Side-chain swaps in a nanobody against a bacterial phosphate transport regulator

Target, the phosphate transport regulator: MVLRLPRLIPKEEKFFDLLEASAKNLLEGAEALKDLVYNYTDVENKVKNIKEIESKGDNIIHETIERLNKTFITPIDREDIHILATELDDVLDAIEGISSRLLNFRIKKLTPECIRLVDIVYEAVRQIEKAISNLKHFNNLTQFCIEINRLENEADQISQEMVGQLLDQEPDWRVAIKWKEIYGRLETAADHCENIANAIETVVVKSV

Starting nanobody, numbered sequentially along its chain: EVQLVESGGGLVQAGGSLRLSCVASGITISGYSMAWYRQPPGNERDWVATIGSKHTFYADSVKGRFTVSRDNAKNTLYLQMNSLEPEDTATYYCWDYRNRIWGQGTLVTVSS

The two are predicted to dock like this:
Amino acid sequence: MVLRLPRLIPKEEKFFDLLEASAKNLLEGAEALKDLVYNYTDVENKVKNIKEIESKGDNIIHETIERLNKTFITPIDREDIHILATELDDVLDAIEGISSRLLNFRIKKLTPECIRLVDIVYEAVRQIEKAISNLKHFNNLTQFCIEINRLENEADQISQEMVGQLLDQEPDWRVAIKWKEIYGRLETAADHCENIANAIETVVVKSV
Amino acid sequence: EVQLVESGGGLVQAGGSLRLSCVASGITISGYSMAWYRQPPGNERDWVATIGSKHTFYADSVKGRFTVSRDNAKNTLYLQMNSLEPEDTATYYCWDYRNRIWGQGTLVTVSS
């Protein structure tokens, strides 16, 4: 059955390569969202580009899941590969969803808090990409996970405060509904980032 | 308290159909990944299907026969199981990736 030795790329490293590809593509999506909110011009084209990045991410997760269906032995628990792959996709989906709402809700001016929340998501994704790139070594991952959790806590706090202010102070209900949706999706993206950090910690604990 | 409660299991003849439900309380499932797993008698839990924010994924053994869906208004995850085979006999669990919790399970028995 196994006729070849590990001088070739082992099947186990293929799953790490796929997770790394998902994380790098996610980082590209987060960079594109950051550019969109910092340089809020040419919005339709930038949102289209984020959709293309999301579509590329879809292809990667489909390949990951297809390989899981066909692979008996995996380098980490199959459940953990599933969790990591699906949560990476969910962050990217949230990023695409935020960008599409900026366009479709016809948002003309961004709030400082929206820009800050995008920064938080971007930095969390940057930590995820670093952690995933080092996952196969099973070491030195704790600092990335700690930073991701800190960022999620900040995003949750900002989002909750801003939704409260909208419900209390915003006289135009259409504006309030739009921004409540956008802040909620930004917080959801950060929450998915925290889920990835928790999954990474689980992988590390199991490797000991 | 976060809780997942499965229902809809039972005894069914091969070739038959069942729809399983998983009602979530204490969390909102809209926009978050959920999954169905199953545990055949005497075996470990096997992944069956995942529903993400936008995509669904299926194990090869059930693809084309099972459909995962959700009703956000009812906060309920579904598994439509068609063309059931004896190999589908298992306790079926819903899974919340976010909170890492299982439901109590619902038994499906497929007779020859």

All structures and outcomes here are computed predictions, untested by experiment.

Step 1. As far as binding the target goes, isoleucine in place of the binder's Tyr97 is predicted to be detrimental. Both side chains rest against target Ile83 from CDR3, and new contacts elsewhere, including a hydrogen bond from binder Thr50 to target His82, do not rescue the swap. A flat ring may cover this patch better than a short, branched chain. The starting sequence remains the working design.

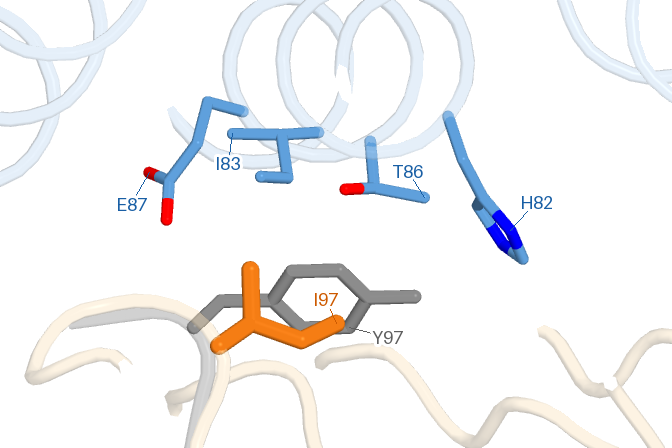
Isoleucine (orange, new) in place of Tyr97 (gray, old), with target His82, Ile83, Thr86 and Glu87 in blue. Only one of the repeated predictions is pictured each time, with dashes for its possible hydrogen bonds; the text counts only contacts that most of the models share.

Step 2. Looking at isoleucine in place of Tyr32 with lysine in place of His55, the predicted binding verdict is very unfavorable. In the working design, CDR1's Tyr32 lies against target His192 and CDR2's His55 hydrogen-bonds to target Asp58. The variant has no reliable placement, so its contacts cannot be read and neither swap can be singled out. Both are dropped.

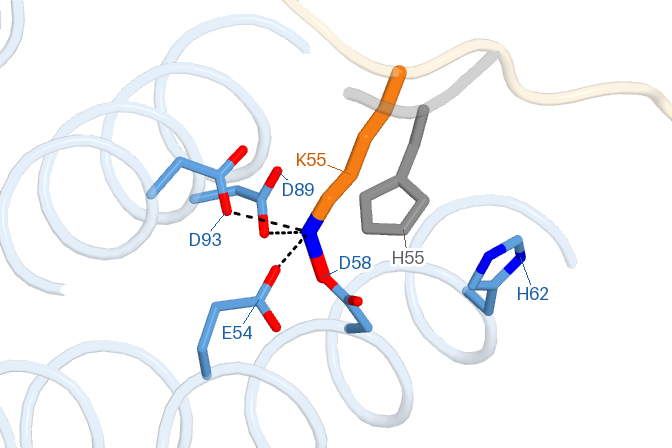
Lysine in place of His55, with target Glu54, Asp58, His62, Asp89 and Asp93.

Step 3. The way I see it, aspartate in place of Thr28 with arginine in place of Gly31 is a predicted gain for binding. Position 28 makes no lasting contact either way. Gly31 only grazes target His192, whereas Arg31 hydrogen-bonds to it through the backbone and also bonds to target Thr188. Binder Arg98 gains a salt bridge to target Glu194 and a hydrogen bond to target Asn195. Arginine's reach is the likelier cause, though the pair is not separated here. Both swaps enter the working design.

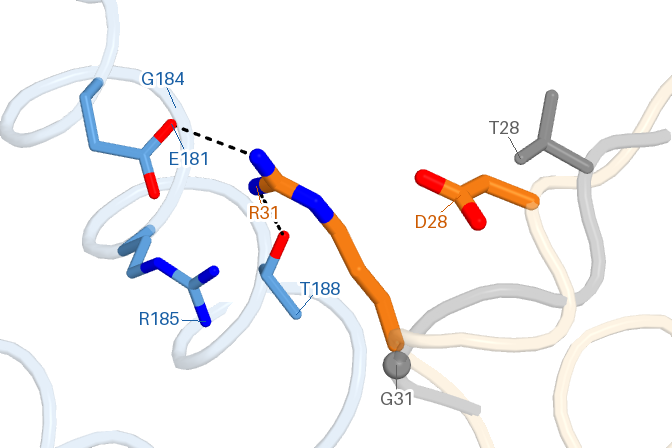
Arginine in place of Gly31 and aspartate in place of Thr28, with target Glu181, Gly184, Arg185 and Thr188.

Step 4. The variant with lysine in place of Arg31 and leucine in place of Tyr32 is expected to engage the target far less strongly than the working design. No dependable pose emerges. Lysine keeps the charge but lacks the broad hydrogen-bonding tip that Arg31 offers target Thr188, and leucine cannot reproduce Tyr32's present hydrogen bond to target Asp191. Either could matter, and neither swap is kept.

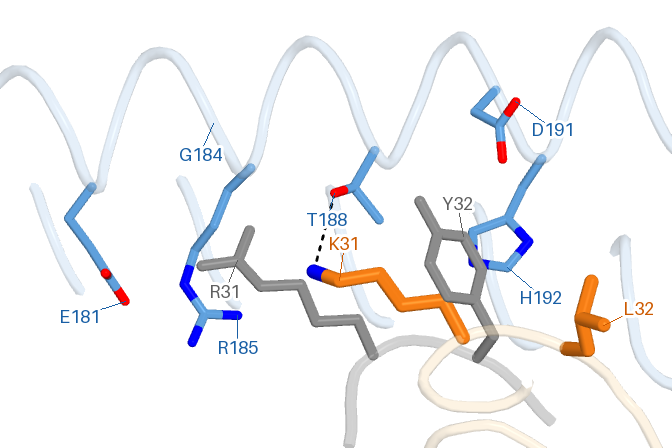
Lysine in place of Arg31 and leucine in place of Tyr32, with target residues including Thr188, Asp191 and His192.

Step 5. Engineered into the working design, leucine in place of Met34 and lysine in place of His55 are predicted to loosen binding greatly. Met34 has no regular contact with the target, while His55 bonds to target Asp58. The variant finds no convincing pose. Lysine at 55 also featured in step 2, suggesting that positive charge cannot substitute for the ring, although Leu34 could be disturbing the nanobody itself. The pair is set aside.

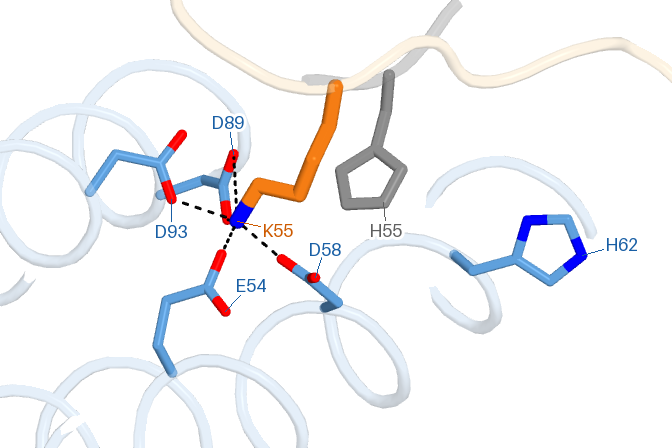
Lysine in place of His55, shown among target Glu54, Asp58, His62, Asp89 and Asp93.

Step 6. Flagging glycine in place of Ser53, leucine in place of Phe57 and histidine in place of Tyr97: predicted to be tighter than the working design. Gly53 gives up serine's hydrogen bond to target Asp93. Leu57 covers the same largely hydrophobic patch as phenylalanine, target Ile61, His62 and Ile65. His97 stays on target Ile83 and trades contact with Thr86 for a hydrogen bond to Glu87. Meanwhile binder His55 moves from target Asp58 to Asp89 and Ile61, and binder Arg98 loses its salt bridge. Smaller side chains may let CDR2 settle differently, but the credit is shared. All three go forward.

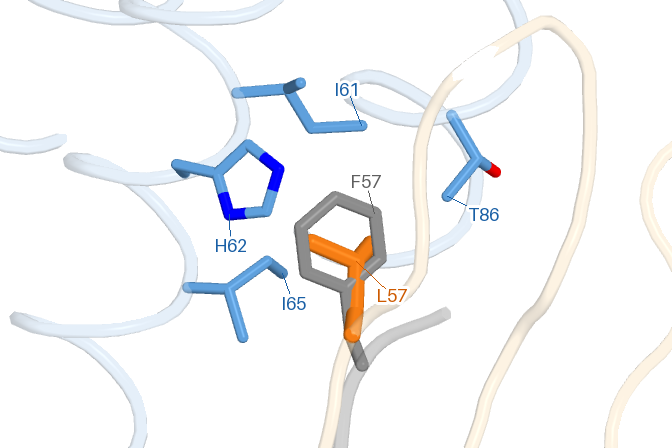
Leucine in place of Phe57, with target Ile61, His62, Ile65 and Thr86.

Step 7. For binding the target, lysine in place of Thr56 with phenylalanine in place of His97 is computed to be beneficial. Position 56 only brushes target His62, before and after. Phe97 forgoes the bond to target Glu87 and sits against Ile83 and Thr86, which suggests that a nonpolar ring serves well here. Binder Lys54 also gains a salt bridge to target Asp93, so the ring may not be the whole story. The working design takes both.

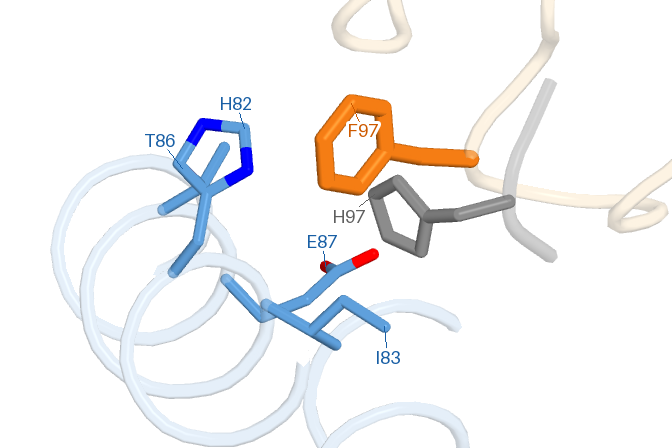
Phenylalanine in place of His97, with target His82, Ile83, Thr86 and Glu87.

Step 8. Looking at glutamine in place of Gly52, the modelled binding verdict is strongly unfavorable. This CDR2 glycine just touches target Asp90, and the variant cannot be placed with confidence. There may be no room for a side chain, or the loop may need glycine's backbone freedom. Gly52 stays.

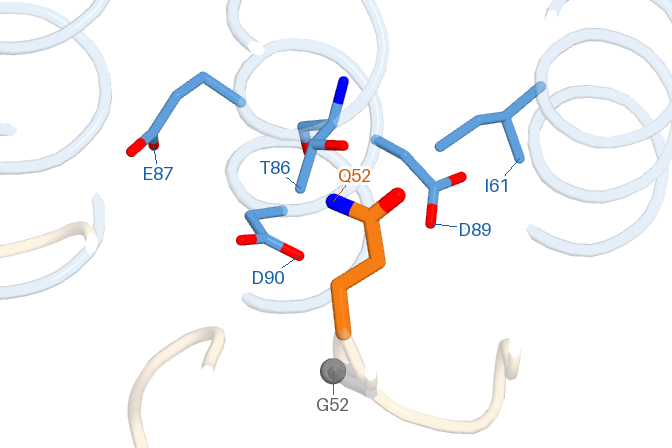
Glutamine in place of Gly52, laid onto the earlier design's pose, with target Ile61, Thr86, Glu87, Asp89 and Asp90.

Step 9. As I read it, phenylalanine in place of Leu57 with lysine in place of Arg100 is a large predicted loss for binding. Phe57 meets the same target residues as leucine, but binder His55 swings from target Ile61 and Asp89 back to Asp58, and binder Tyr32 stops leaning on target His192. Lys100, like the arginine, only skims the target around Ala199 and Thr202. His55's return hints that the larger ring shifts CDR2, though the lysine cannot be cleared. Both are discarded.

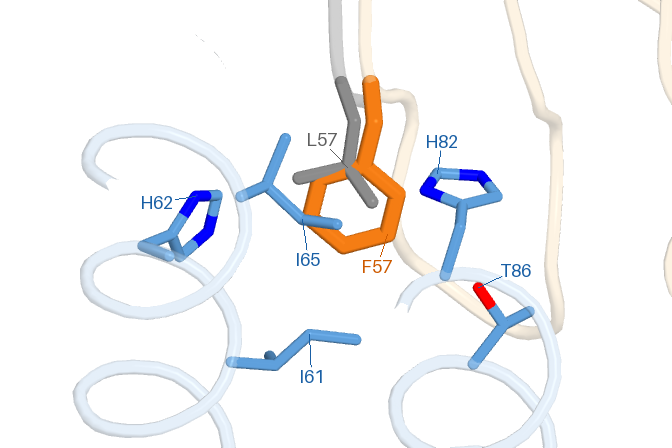
Phenylalanine in place of Leu57, with target Ile61, His62, Ile65, His82 and Thr86.

Step 10. The variant with histidine in place of Tyr32 and leucine in place of Tyr58 is predicted to engage the target much more weakly than the working design. It yields no trustworthy pose. Tyr32 lies across target Thr188 and His192 while bonding to Asp191, a span histidine may be too short to match. Tyr58 bonds to target Asn69 through its backbone, which leucine could also do, though its ring may support the loop. Both tyrosines remain.

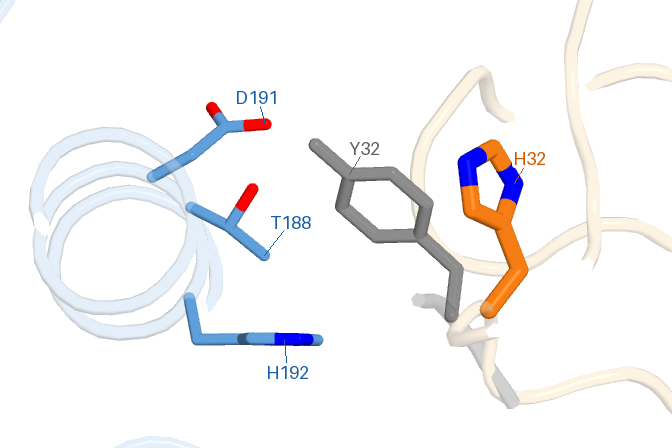
Histidine in place of Tyr32, laid onto the earlier design's pose, with target Thr188, Asp191 and His192.

Step 11. Built into the working design, serine in place of Arg31, histidine in place of Lys54 and threonine in place of Arg100 are expected to loosen binding sharply. Arg31 by now forms a salt bridge with target Glu181, Lys54 pairs with target Asp93 and Glu96, and Arg100 makes only light contact. The variant has no settled placement. Stripping positive charge from a binder facing so many acidic residues is a plausible cause. None is retained.

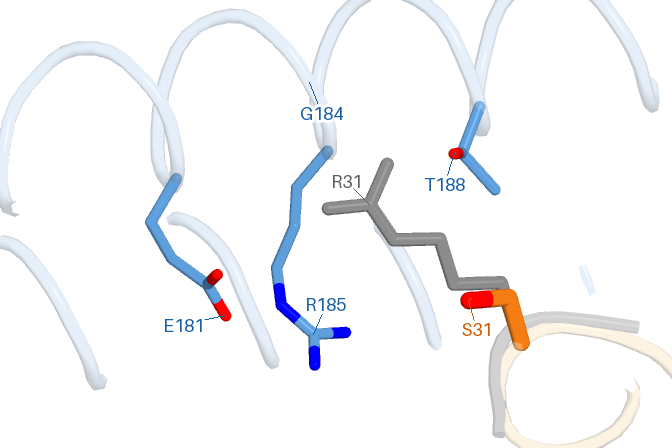
Serine in place of Arg31, with target Glu181, Gly184, Arg185 and Thr188.

Step 12. Flagging glycine in place of Arg31: predicted to be far looser than the working design. The backbone bond to target His192 survives, but the salt bridge to Glu181 and the hydrogen bonds to Thr188 and the Gly184 backbone vanish. Further off, binder Tyr58 and Asp60 lose their bonds to target Asn69. This lone swap isolates the arginine, whose contacts appear to outweigh any repulsion from nearby target Arg185. Arg31 stays.

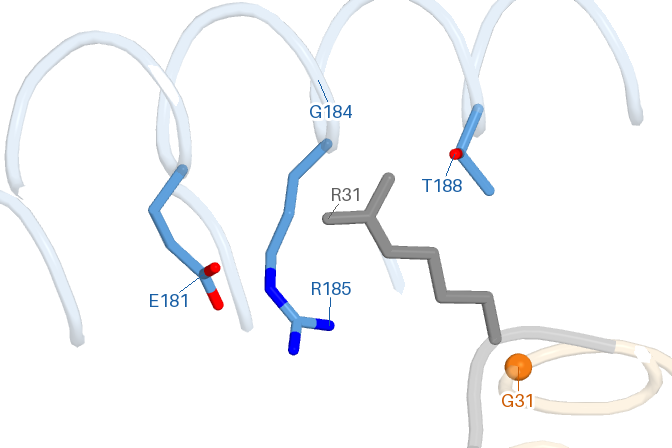
Glycine in place of Arg31, with target Glu181, Gly184, Arg185 and Thr188.

Step 13. Where binding is concerned, valine in place of Ser33, asparagine in place of Gly53 and serine in place of Leu57 are together predicted to be highly detrimental. The nanobody adopts a different pose, with Val33 and Asn53 at target Asn198 and Ser57 bonding to target Lys206. Valine cannot make Ser33's side-chain bond to target Asp90, and serine offers little to target Ile61 and Ile65, so the original site probably loses its hold. The working design is unchanged.

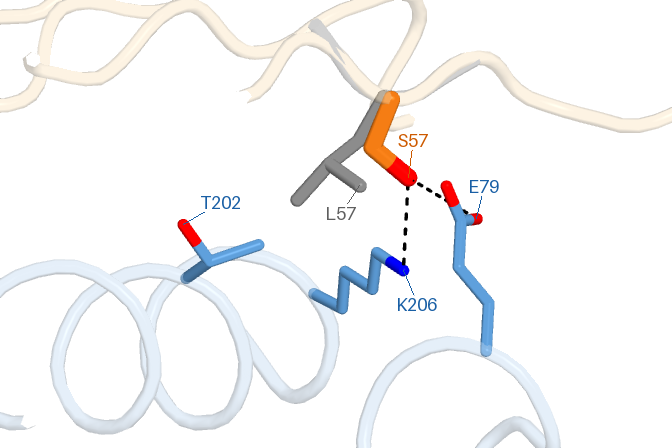
Serine in place of Leu57, with the old binder laid onto the new pose beside target Glu79, Thr202 and Lys206.

Step 14. Looking at arginine in place of Lys56, the predicted binding verdict is favorable. Both residues merely graze target His62, and binder Lys54 loses its salt bridge to target Asp93, so the contacts do not explain the gain. Arg56 joins the working design.

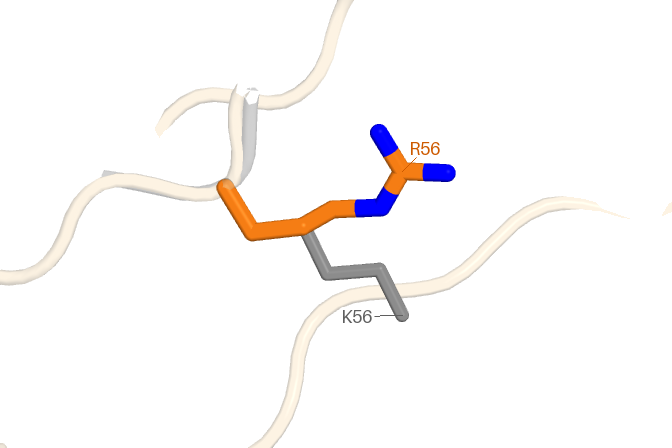
Arginine in place of Lys56, with no target residue close enough to draw.

Step 15. To my eye, phenylalanine in place of Tyr32 with asparagine in place of Arg98 is a large computed loss for binding. Phe32 still rests on target Thr188 and His192 but has no hydroxyl for Asp191. Asn98 bonds to target Asn195, giving up arginine's salt bridge to that same aspartate. Binder Trp95 and Arg100 also slip off target Ile83. Abandoning target Asp191 is a likely cost, though the swaps' shares are unknown. Neither is kept.

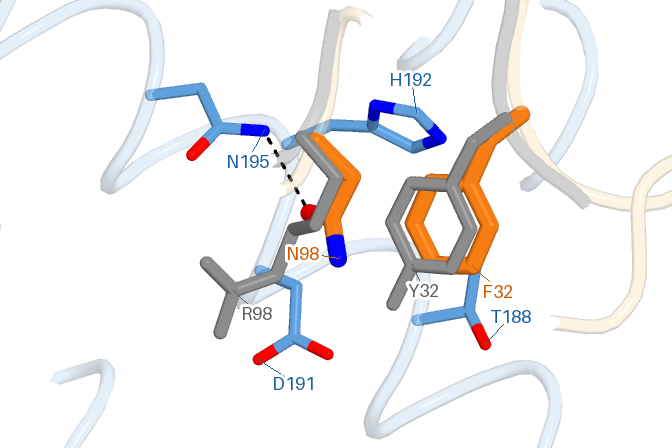
Phenylalanine in place of Tyr32 and asparagine in place of Arg98, with target Thr188, Asp191, His192 and Asn195.

Step 16. The variant with tryptophan in place of Arg31 and tyrosine in place of Gly53 is predicted to engage the target far less strongly than the working design. Trp31 lies against target Arg185 and Thr188 and keeps the backbone bond to His192, but loses arginine's salt bridge and side-chain hydrogen bonds. Tyr53 presses against target Asp93, and binder Trp95 and Arg100 again leave target Ile83. Bulk seems a poor substitute for polar pairing, although crowding at 53 may contribute. Both are dropped.

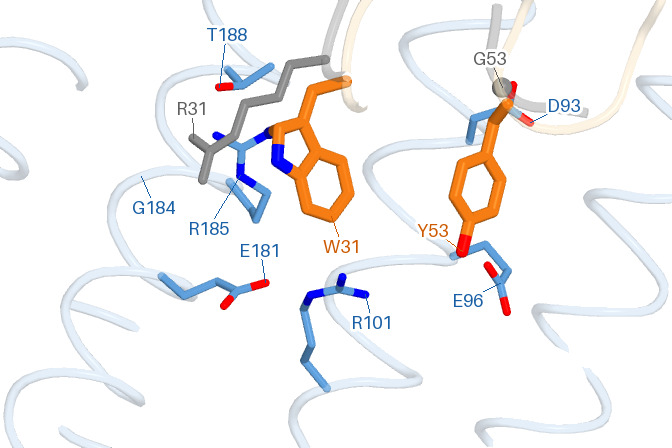
Tryptophan in place of Arg31 and tyrosine in place of Gly53, with target residues including Asp93, Glu181, Arg185 and Thr188.

The best design overall comes from step 14 and carries Asp28, Arg31, Gly53, Arg56, Leu57 and Phe97. Its interface is modelled with confidence, and it is predicted to bind far better than the start.

Final nanobody: EVQLVESGGGLVQAGGSLRLSCVASGIDISRYSMAWYRQPPGNERDWVATIGGKHRLYADSVKGRFTVSRDNAKNTLYLQMNSLEPEDTATYYCWDFRNRIWGQGTLVTVSS

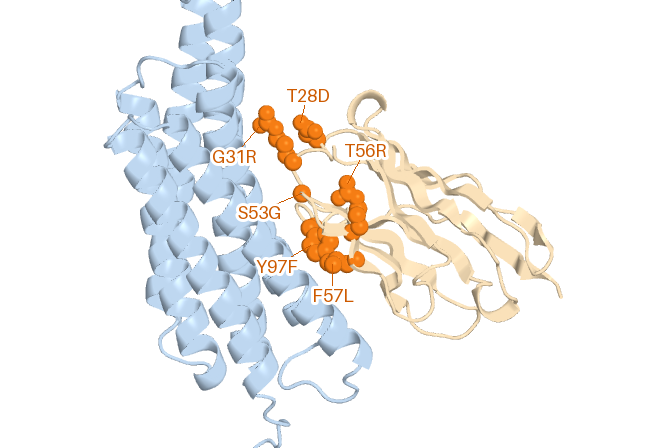
The whole final complex, with the target pale blue, the binder pale orange and side chains that differ from the start as orange spheres.

The predictions favor a binder that meets this helical surface's acidic residues with positive charges and hydrogen-bond donors. The clearest case is arginine at 31, reaching target Glu181, Gly184 and Thr188. Binder Tyr32 and Arg98 share target Asp191, while Ser33, Lys54 and His55 pair with target Asp90, Glu54 and Asp89, respectively. Arginine at 56 is also preferred, for unclear reasons.

The hydrophobic patches favor leucine at 57 against target Ile61 and Ile65, and a ring at 97, with phenylalanine covering target His82, Ile83 and Thr86. Binder Trp47 and Trp95 add to this packing.

The predictions argue against glycine at 31, glutamine at 52 and isoleucine at 97, each tested alone. With less certainty, since these came in combinations, they also discourage replacing Tyr32 or Arg98, lysine at 55, bulk at 53 and a small polar residue at 57.